# Nanobody variants against a YdhG-like domain-containing protein

Target, a YdhG-like domain-containing protein from Actinomycetes: MATVDEFLDSLSPREHRAKLEEILNWVARTWPEMELVVKWNQPMFLHHGTFIIGFSAFPKNIAVAPEPALIDRMRGDIEASGYTTTQRLFRIGWTDPIDYSLLTRIIETQISEKATVTTLWRP

Starting nanobody (VHH): EVQLVESGGGLVQPGGSLTLSCAASGFTFSIARLAWYRQAPGKKRELVAFIISSGKTTYMDSVKGRFTISRDNAKNSVYLQMNSLRAEDTAVYYCAAFNPELFQESWGQGTLVTVSS

Predicted structure:
Amino acid sequence: MATVDEFLDSLSPREHRAKLEEILNWVARTWPEMELVVKWNQPMFLHHGTFIIGFSAFPKNIAVAPEPALIDRMRGDIEASGYTTTQRLFRIGWTDPIDYSLLTRIIETQISEKATVTTLWRP
Amino acid sequence: EVQLVESGGGLVQPGGSLTLSCAASGFTFSIARLAWYRQAPGKKRELVAFIISSGKTTYMDSVKGRFTISRDNAKNSVYLQMNSLRAEDTAVYYCAAFNPELFQESWGQGTLVTVSS
């Protein structure tokens, strides 16, 4: 399957590559116990086999996928950081600052809530 | 409602050919990533072939040169042309899709391919 480098190399312009690479490296460095994989040509972070958070690139934004249940609980916090939400994703514009404090809360909430989940996705 | 419906499976002799088809509905097909997976009895499900929205393809090593994945966005369909079939290709073949706008994967029910003399 595609590698993380192949995913990053597919991004254009170079600024989009740099911004996604910054986020992925930060997540990997901050939670080294998570496994970064590329599935469906999308980078995804797993914790003991369960999905924690994933990323997609679109022309106008990064899409961040922490599962709909997390979005439902944290929509207010996510929107207070300046990001728009859907039922399944939130969006970081390519020129928006990355709110690392928000990302930390999201990832730690996902890890905590999925501590006993044995499937890739939440049931 | 997302639906993926496979067809074209069956019994074929070694060296033969089959074409699998998968009709998709309930999502924006043109942006989706599409794949064929297979699972032989007692084995883990494995990726066979993958095609992204641009048409770029990836194949597992054992099928390269024998299998071809293709997509027809006008018909919302993905195909797997299987040539030079071997007994080792015997498996249930599954169509799968990933919608990046929803970050959602979907699976068909599978179609059985049996390669036997």

The site spans the target's strand residues Q42, P43, M44, F51, G54, F55, S56, F58, A65 and R91, and its loop residues M1, W40, N41, R88, L89 and W121. The starting binder surrounds target W40 with CDR and framework side chains, while CDR3 reaches across the strands. Numbering is sequential along each chain and follows no antibody scheme.

All structures and shifts in binding here are computed, and none has been checked by experiment. Each step alters the reference, meaning the best design so far.

## Step 1: F98T and F103V

With F98T and F103V in CDR3, the variant ranks far worse than the start, which remains the reference. Binder F98 lies against target W40, Q42 and M44, and binder F103 fills a target patch that includes M44, F51, A65 and W121. The variant cannot be placed reliably. Lost aromatic surface is the likely cause, though the two changes are not separated.

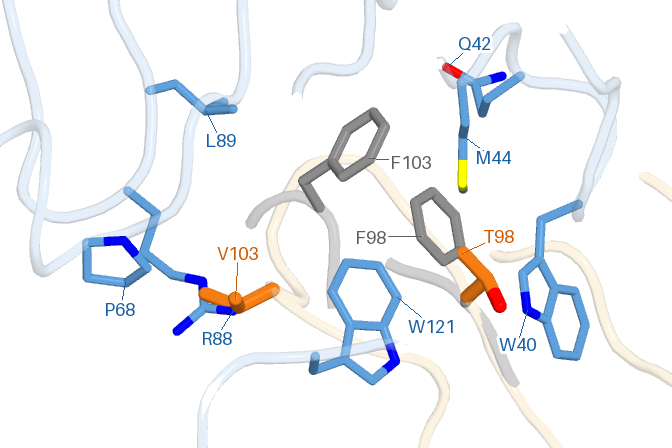
F98T and F103V laid onto the reference pose near target W40, M44 and W121, with old side chains gray, new ones orange and target residues blue. Throughout, dashed lines are the polar contacts of just the one model drawn; the text follows the consensus of the predictions, so the two can differ.

## Step 2: N99D

N99D in CDR3 comes out ahead in the prediction and becomes the reference. Neither asparagine nor aspartate keeps a steady hold on the target, but the adjacent binder P100 now meets target F58. The benefit may be indirect, through the shape or charge of the loop.

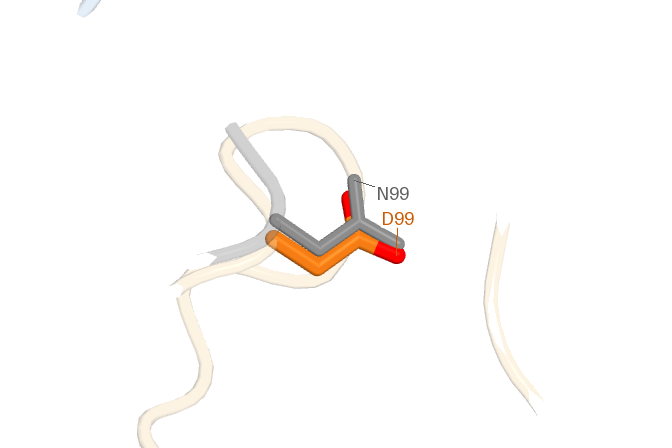
N99D, with no target residue near enough to be drawn.

## Step 3: I52T and P100F

Pairing I52T in CDR2 with P100F in CDR3 scores far below the reference. Binder I52 only grazes target N41, while binder P100 rests on target F58. No dependable binding mode emerges afterward. Replacing a compact, rigid proline with a large ring could disturb CDR3, but I52T may contribute too.

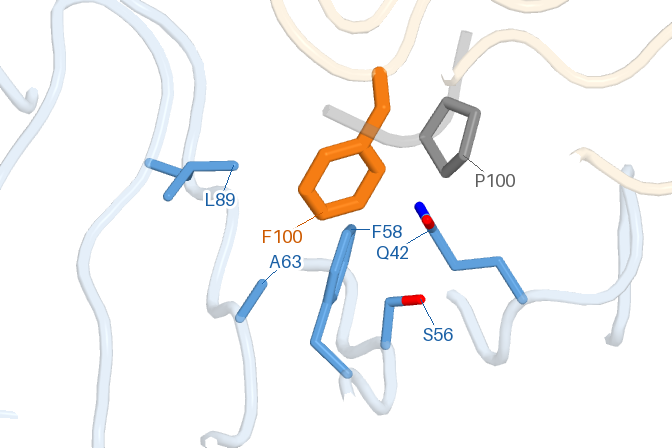
P100F near target Q42, S56 and F58.

## Step 4: E101V and L102E

The CDR3 variant with E101V and L102E is predicted to bind more weakly. Binder position 101 still touches target F58, and position 102 keeps its contact and backbone hydrogen bond with target R88, but binder P100 loses F58. The new glutamate forms no salt bridge with that arginine, so moving the negative charge along the loop appears to bring nothing in return.

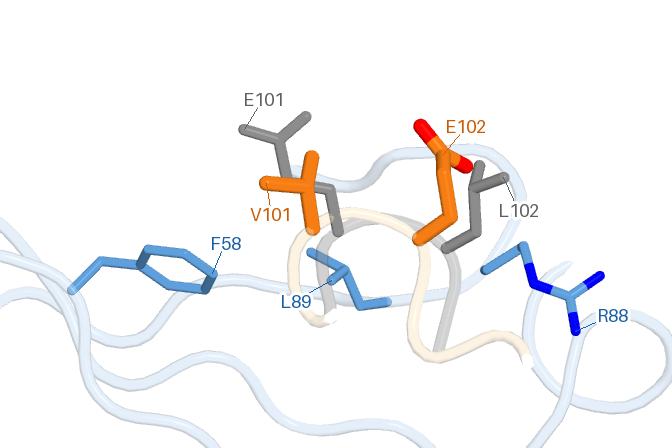
E101V and L102E near target F58, R88 and L89.

## Step 5: F50L and F98Y

F50L in CDR2 and F98Y in CDR3 together rank far worse. Both phenylalanines flank target W40 in the reference, and the variant has no trustworthy pose. Leucine removes an aromatic face, while tyrosine brings a hydroxyl into largely nonpolar surroundings. Either could spoil the fit.

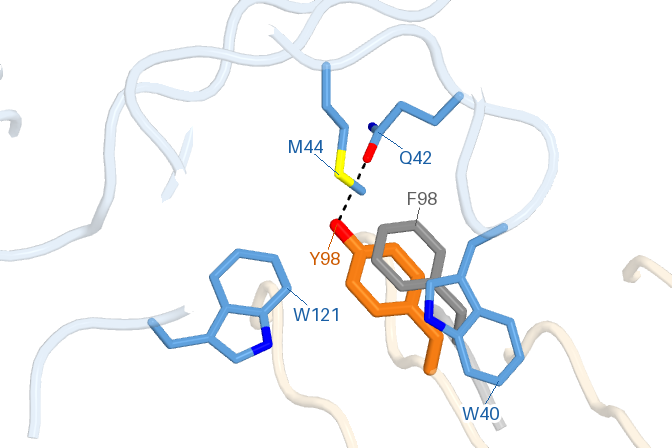
F98Y near target W40, Q42, M44 and W121.

## Step 6: A35V

A35V in CDR1 comes out far behind in the prediction. The alanine's methyl group sits against target W40, and with valine the complex is no longer modelled with confidence. There is probably too little room for a branched side chain beside the indole.

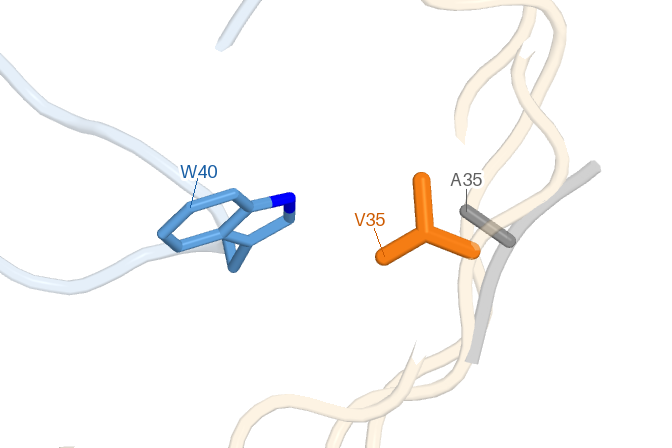
A35V beside target W40.

## Step 7: P100Y

On its own, P100Y in CDR3 scores far below the reference. Proline leans on target F58, whereas the tyrosine variant finds no convincing placement. This echoes step 3 and suggests that a large aromatic group crowds this spot, or that the loop misses proline's backbone constraint.

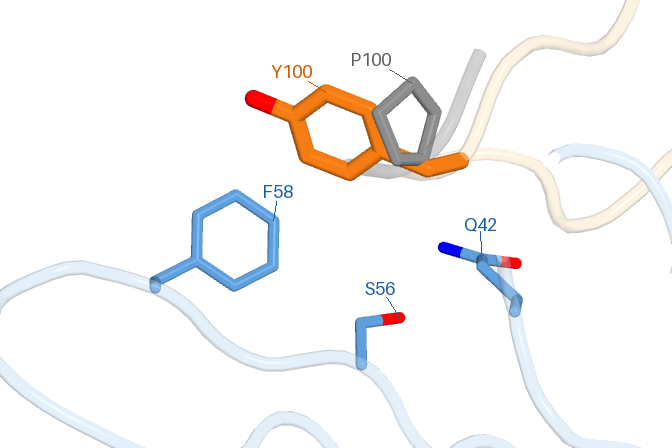
P100Y near target Q42, S56 and F58.

## Step 8: E101M and L102Y

The CDR3 pair E101M and L102Y ranks worse. Methionine keeps the contact with target F58, and tyrosine stays against target R88 but loses the backbone hydrogen bond to it. Binder F50 picks up target N41. As in step 4, position 101 gives up its acid, a possible common cause that neither step isolates.

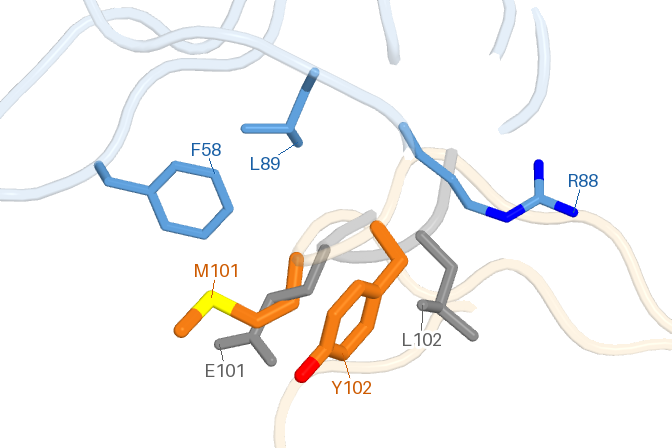
E101M and L102Y near target F58, R88 and L89.

## Step 9: L102F and F103G

With L102F and F103G in CDR3, the binder is predicted to bind far more weakly. In the reference, binder L102 holds target R88, and binder F103 nestles among target Q42, M44, F51, G54, F55 and A65. The variant's pose is uncertain. Glycine would leave that hollow empty, a plausible cause, although L102F is not tested alone.

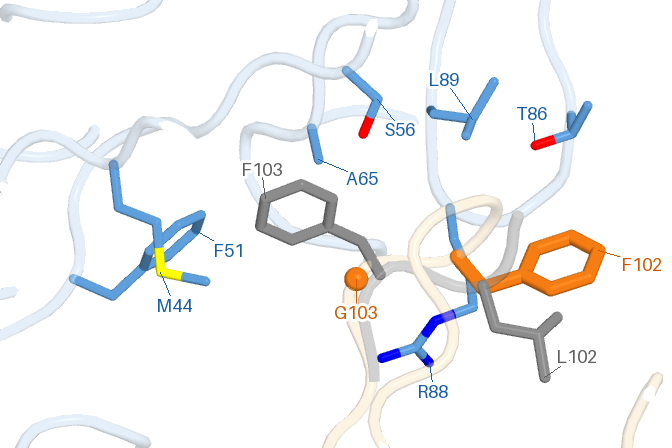
L102F and F103G laid onto the reference pose near target M44, F51, A65 and R88.

## Step 10: R33N

R33N in CDR1 ranks far better and joins N99D in the reference. Arginine both presses against target W40 and hydrogen-bonds to its backbone, while asparagine keeps only the bond. Binder F50 and I52 now settle against target N41, and binder Q104 gains a hydrogen bond to target R88. The shorter, neutral side chain may let the surrounding surfaces seat more closely.

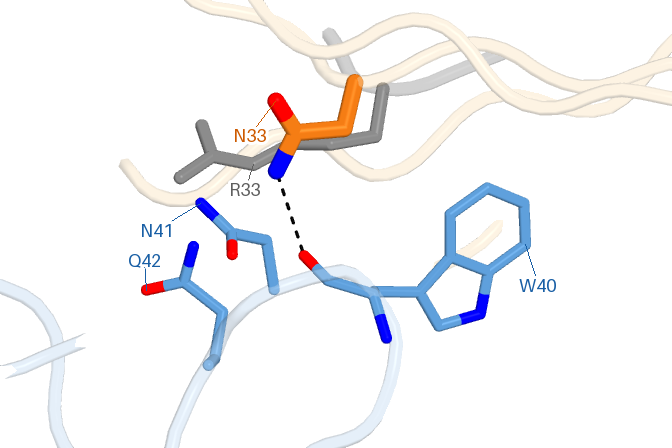
R33N near target W40, N41 and Q42.

## Step 11: P100V

The prediction puts P100V in CDR3 behind the reference. Valine keeps proline's contact with target F58 and adds target Q42, but the hydrogen bond from binder Q104 to target R88 disappears. Proline's influence on loop shape may be worth more than the extra contact.

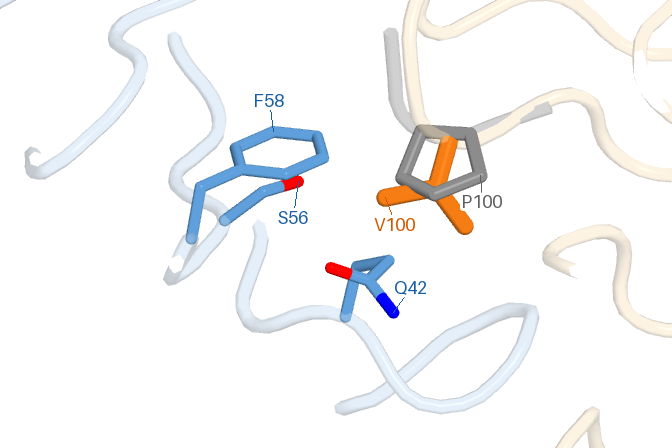
P100V near target Q42, S56 and F58.

## Step 12: I52Y

I52Y in CDR2 scores about level with the reference and is not kept. Tyrosine touches target N41 as isoleucine does, while binder F50 loses its own contact there. The position seems to have room for a ring without profiting from it.

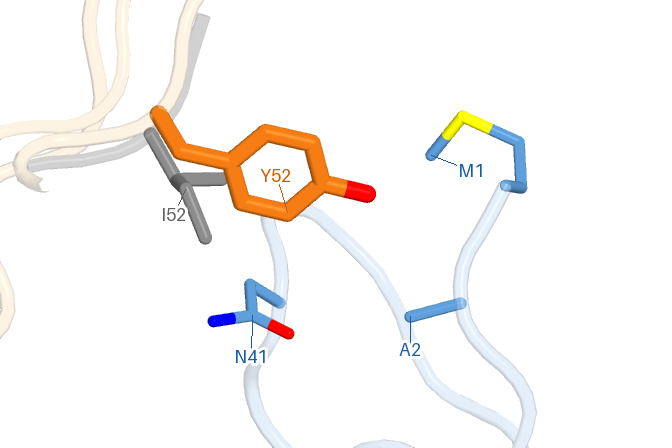
I52Y near target M1, A2 and N41.

## Step 13: F98W and P100S

Combining F98W and P100S in CDR3 ranks far worse. Tryptophan retains target W40, Q42 and M44 and also reaches W121, and serine still meets target F58. However, the hydrogen bonds from binder E105 to target W121 and from binder Q104 to target R88 are lost, and binder F103 trades target F55 for L89. A bulkier ring, a looser backbone or both may be shifting CDR3.

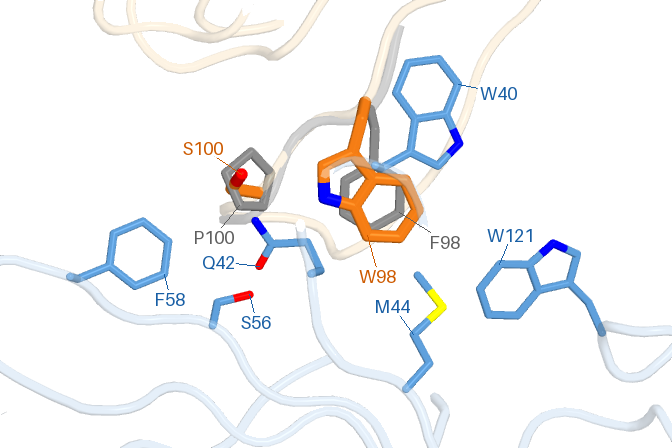
F98W and P100S near target W40, M44, F58 and W121.

## Step 14: F98R and P100A

F98R with P100A, at the same CDR3 positions, comes out far behind in the prediction. No reliable complex is obtained, so new contacts cannot be read. Arginine would put a charge where phenylalanine lies against target W40 and M44, and alanine would relax the loop beside target F58. Both are plausible costs.

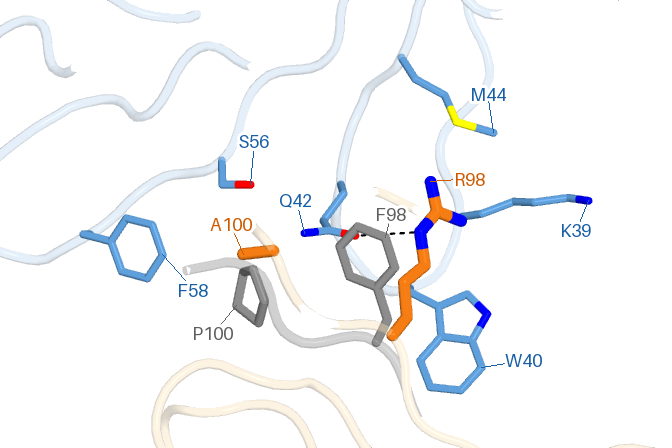
F98R and P100A near target K39, W40, M44 and F58.

## Step 15: L102I

L102I in CDR3 ranks about the same, and the reference keeps leucine. Both isomers lie along target R88 and hydrogen-bond to it through their backbone, an interaction that need not depend on where the side chain branches.

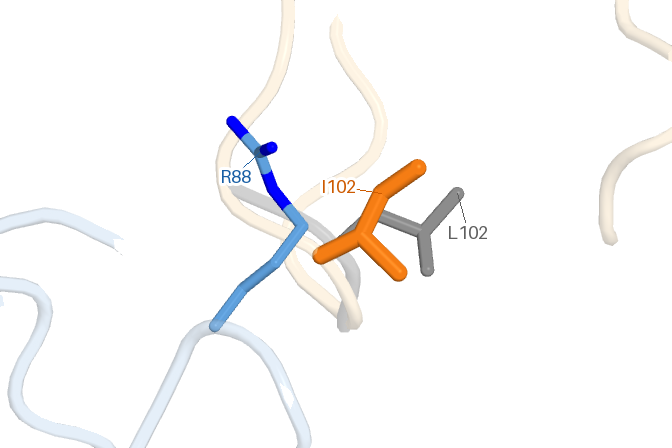
L102I beside target R88.

## Step 16: A96L and E101D

With A96L and E101D in CDR3, the binder is predicted to bind more tightly, and both changes enter the reference. Aspartate keeps the contact with target F58 and adds a salt bridge to target R91. Binder P100 gains contact with target Q42 and a backbone hydrogen bond to target S56.

Leucine, like alanine, touches target W40, but its neighbours rearrange. Binder Y37 switches from packing to hydrogen bonding with that tryptophan, binder A35 loses touch with it, and binder E105 loses its hydrogen bond to it. The gain could arise at either changed position.

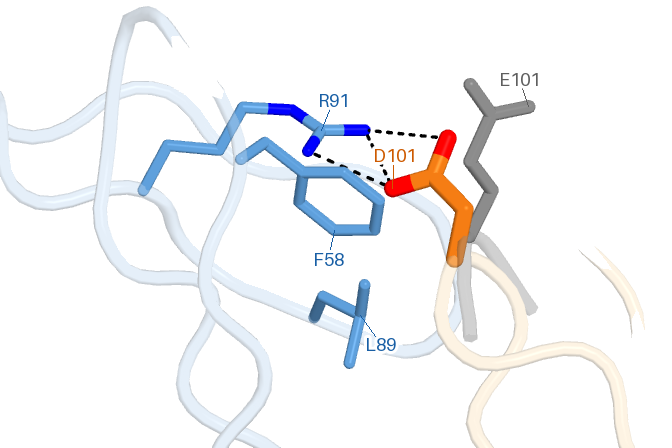
E101D near target F58, L89 and R91.

## Step 17: L102Y

L102Y alone in CDR3 comes out roughly even in the prediction and is not carried forward. Tyrosine preserves the contact and backbone hydrogen bond with target R88, while binder Q104 moves from target R88 to W121. This tolerance points toward E101M as the liability in step 8, although the background has since changed.

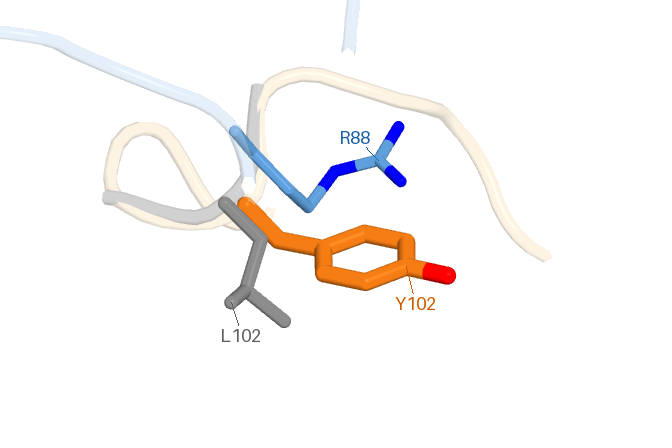
L102Y beside target R88.

## Step 18: E105K

The charge reversal E105K in CDR3 scores far below the reference. Glutamate lies against target W40 and W121 and hydrogen-bonds to the latter, whereas the lysine variant cannot be positioned with any certainty. Lysine's side chain cannot accept a hydrogen bond and may also be repelled by nearby target K39.

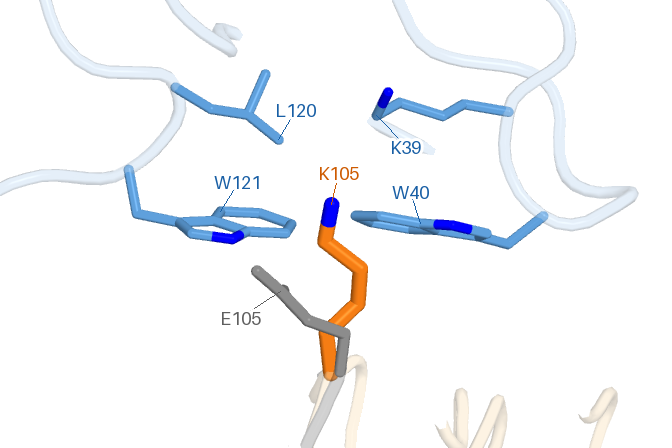
E105K laid onto the reference pose near target K39, W40 and W121.

## Step 19: N33S and D101E

N33S in CDR1 with D101E in CDR3 ranks far worse, leaving the reference unchanged. Serine keeps the hydrogen bond to the backbone of target W40 and also rests against that residue. Glutamate still touches target F58 but loses the salt bridge to target R91. Binder Y37 loses its hydrogen bond to target W40, and binder F50 and P100 part from target N41 and Q42, respectively. The shorter acid seems to fit better, though N33S may share the cost.

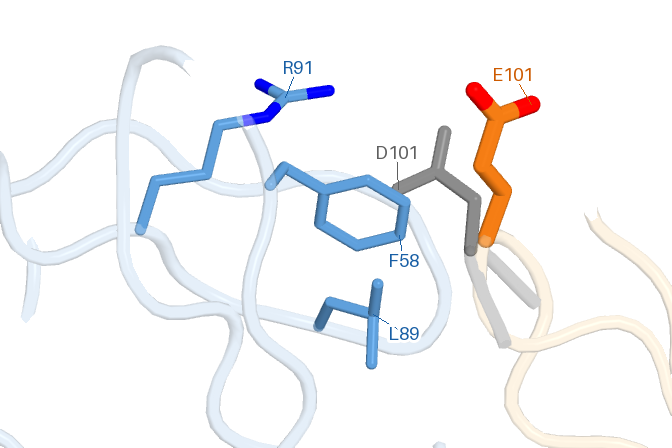
D101E near target F58, L89 and R91.

## The final design

The best design overall comes from step 16. It carries R33N, A96L, N99D and E101D, ranks far better than the start and has a confidently predicted interface.

Final sequence: EVQLVESGGGLVQPGGSLTLSCAASGFTFSIANLAWYRQAPGKKRELVAFIISSGKTTYMDSVKGRFTISRDNAKNSVYLQMNSLRAEDTAVYYCLAFDPDLFQESWGQGTLVTVSS

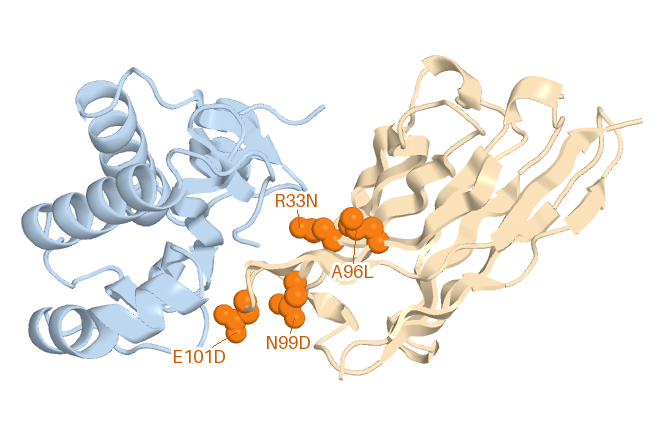
The whole final complex, with the target pale blue, the binder pale orange and side chains that differ from the start as orange spheres.

## What this target wants from a binder

The predictions favor a closely fitted aromatic core. Binder F50 and F98 flank target W40, assisted by binder L96 and a hydrogen bond from framework Y37, while binder F103 covers the strands around target M44 and F51. Every variant that alters one of these phenylalanines ranks far worse, though each carries a second change.

Around that core, the favored binder residues are polar and precisely sized: asparagine at 33 for the backbone of target W40, aspartate at 101 for target R91, and glutamate at 105 for target W121. The support for D101 and L96 comes from paired changes. Aspartate at binder position 99 helps without a steady contact, and proline is preferred at 100, both perhaps by shaping CDR3. Binder positions 52 and 102 are more permissive, accepting isoleucine or tyrosine with little predicted effect.

The predictions disfavor valine at binder position 35, a return to arginine at 33, aromatic rings at 100, lysine at 105 and, less certainly, an uncharged residue at 101.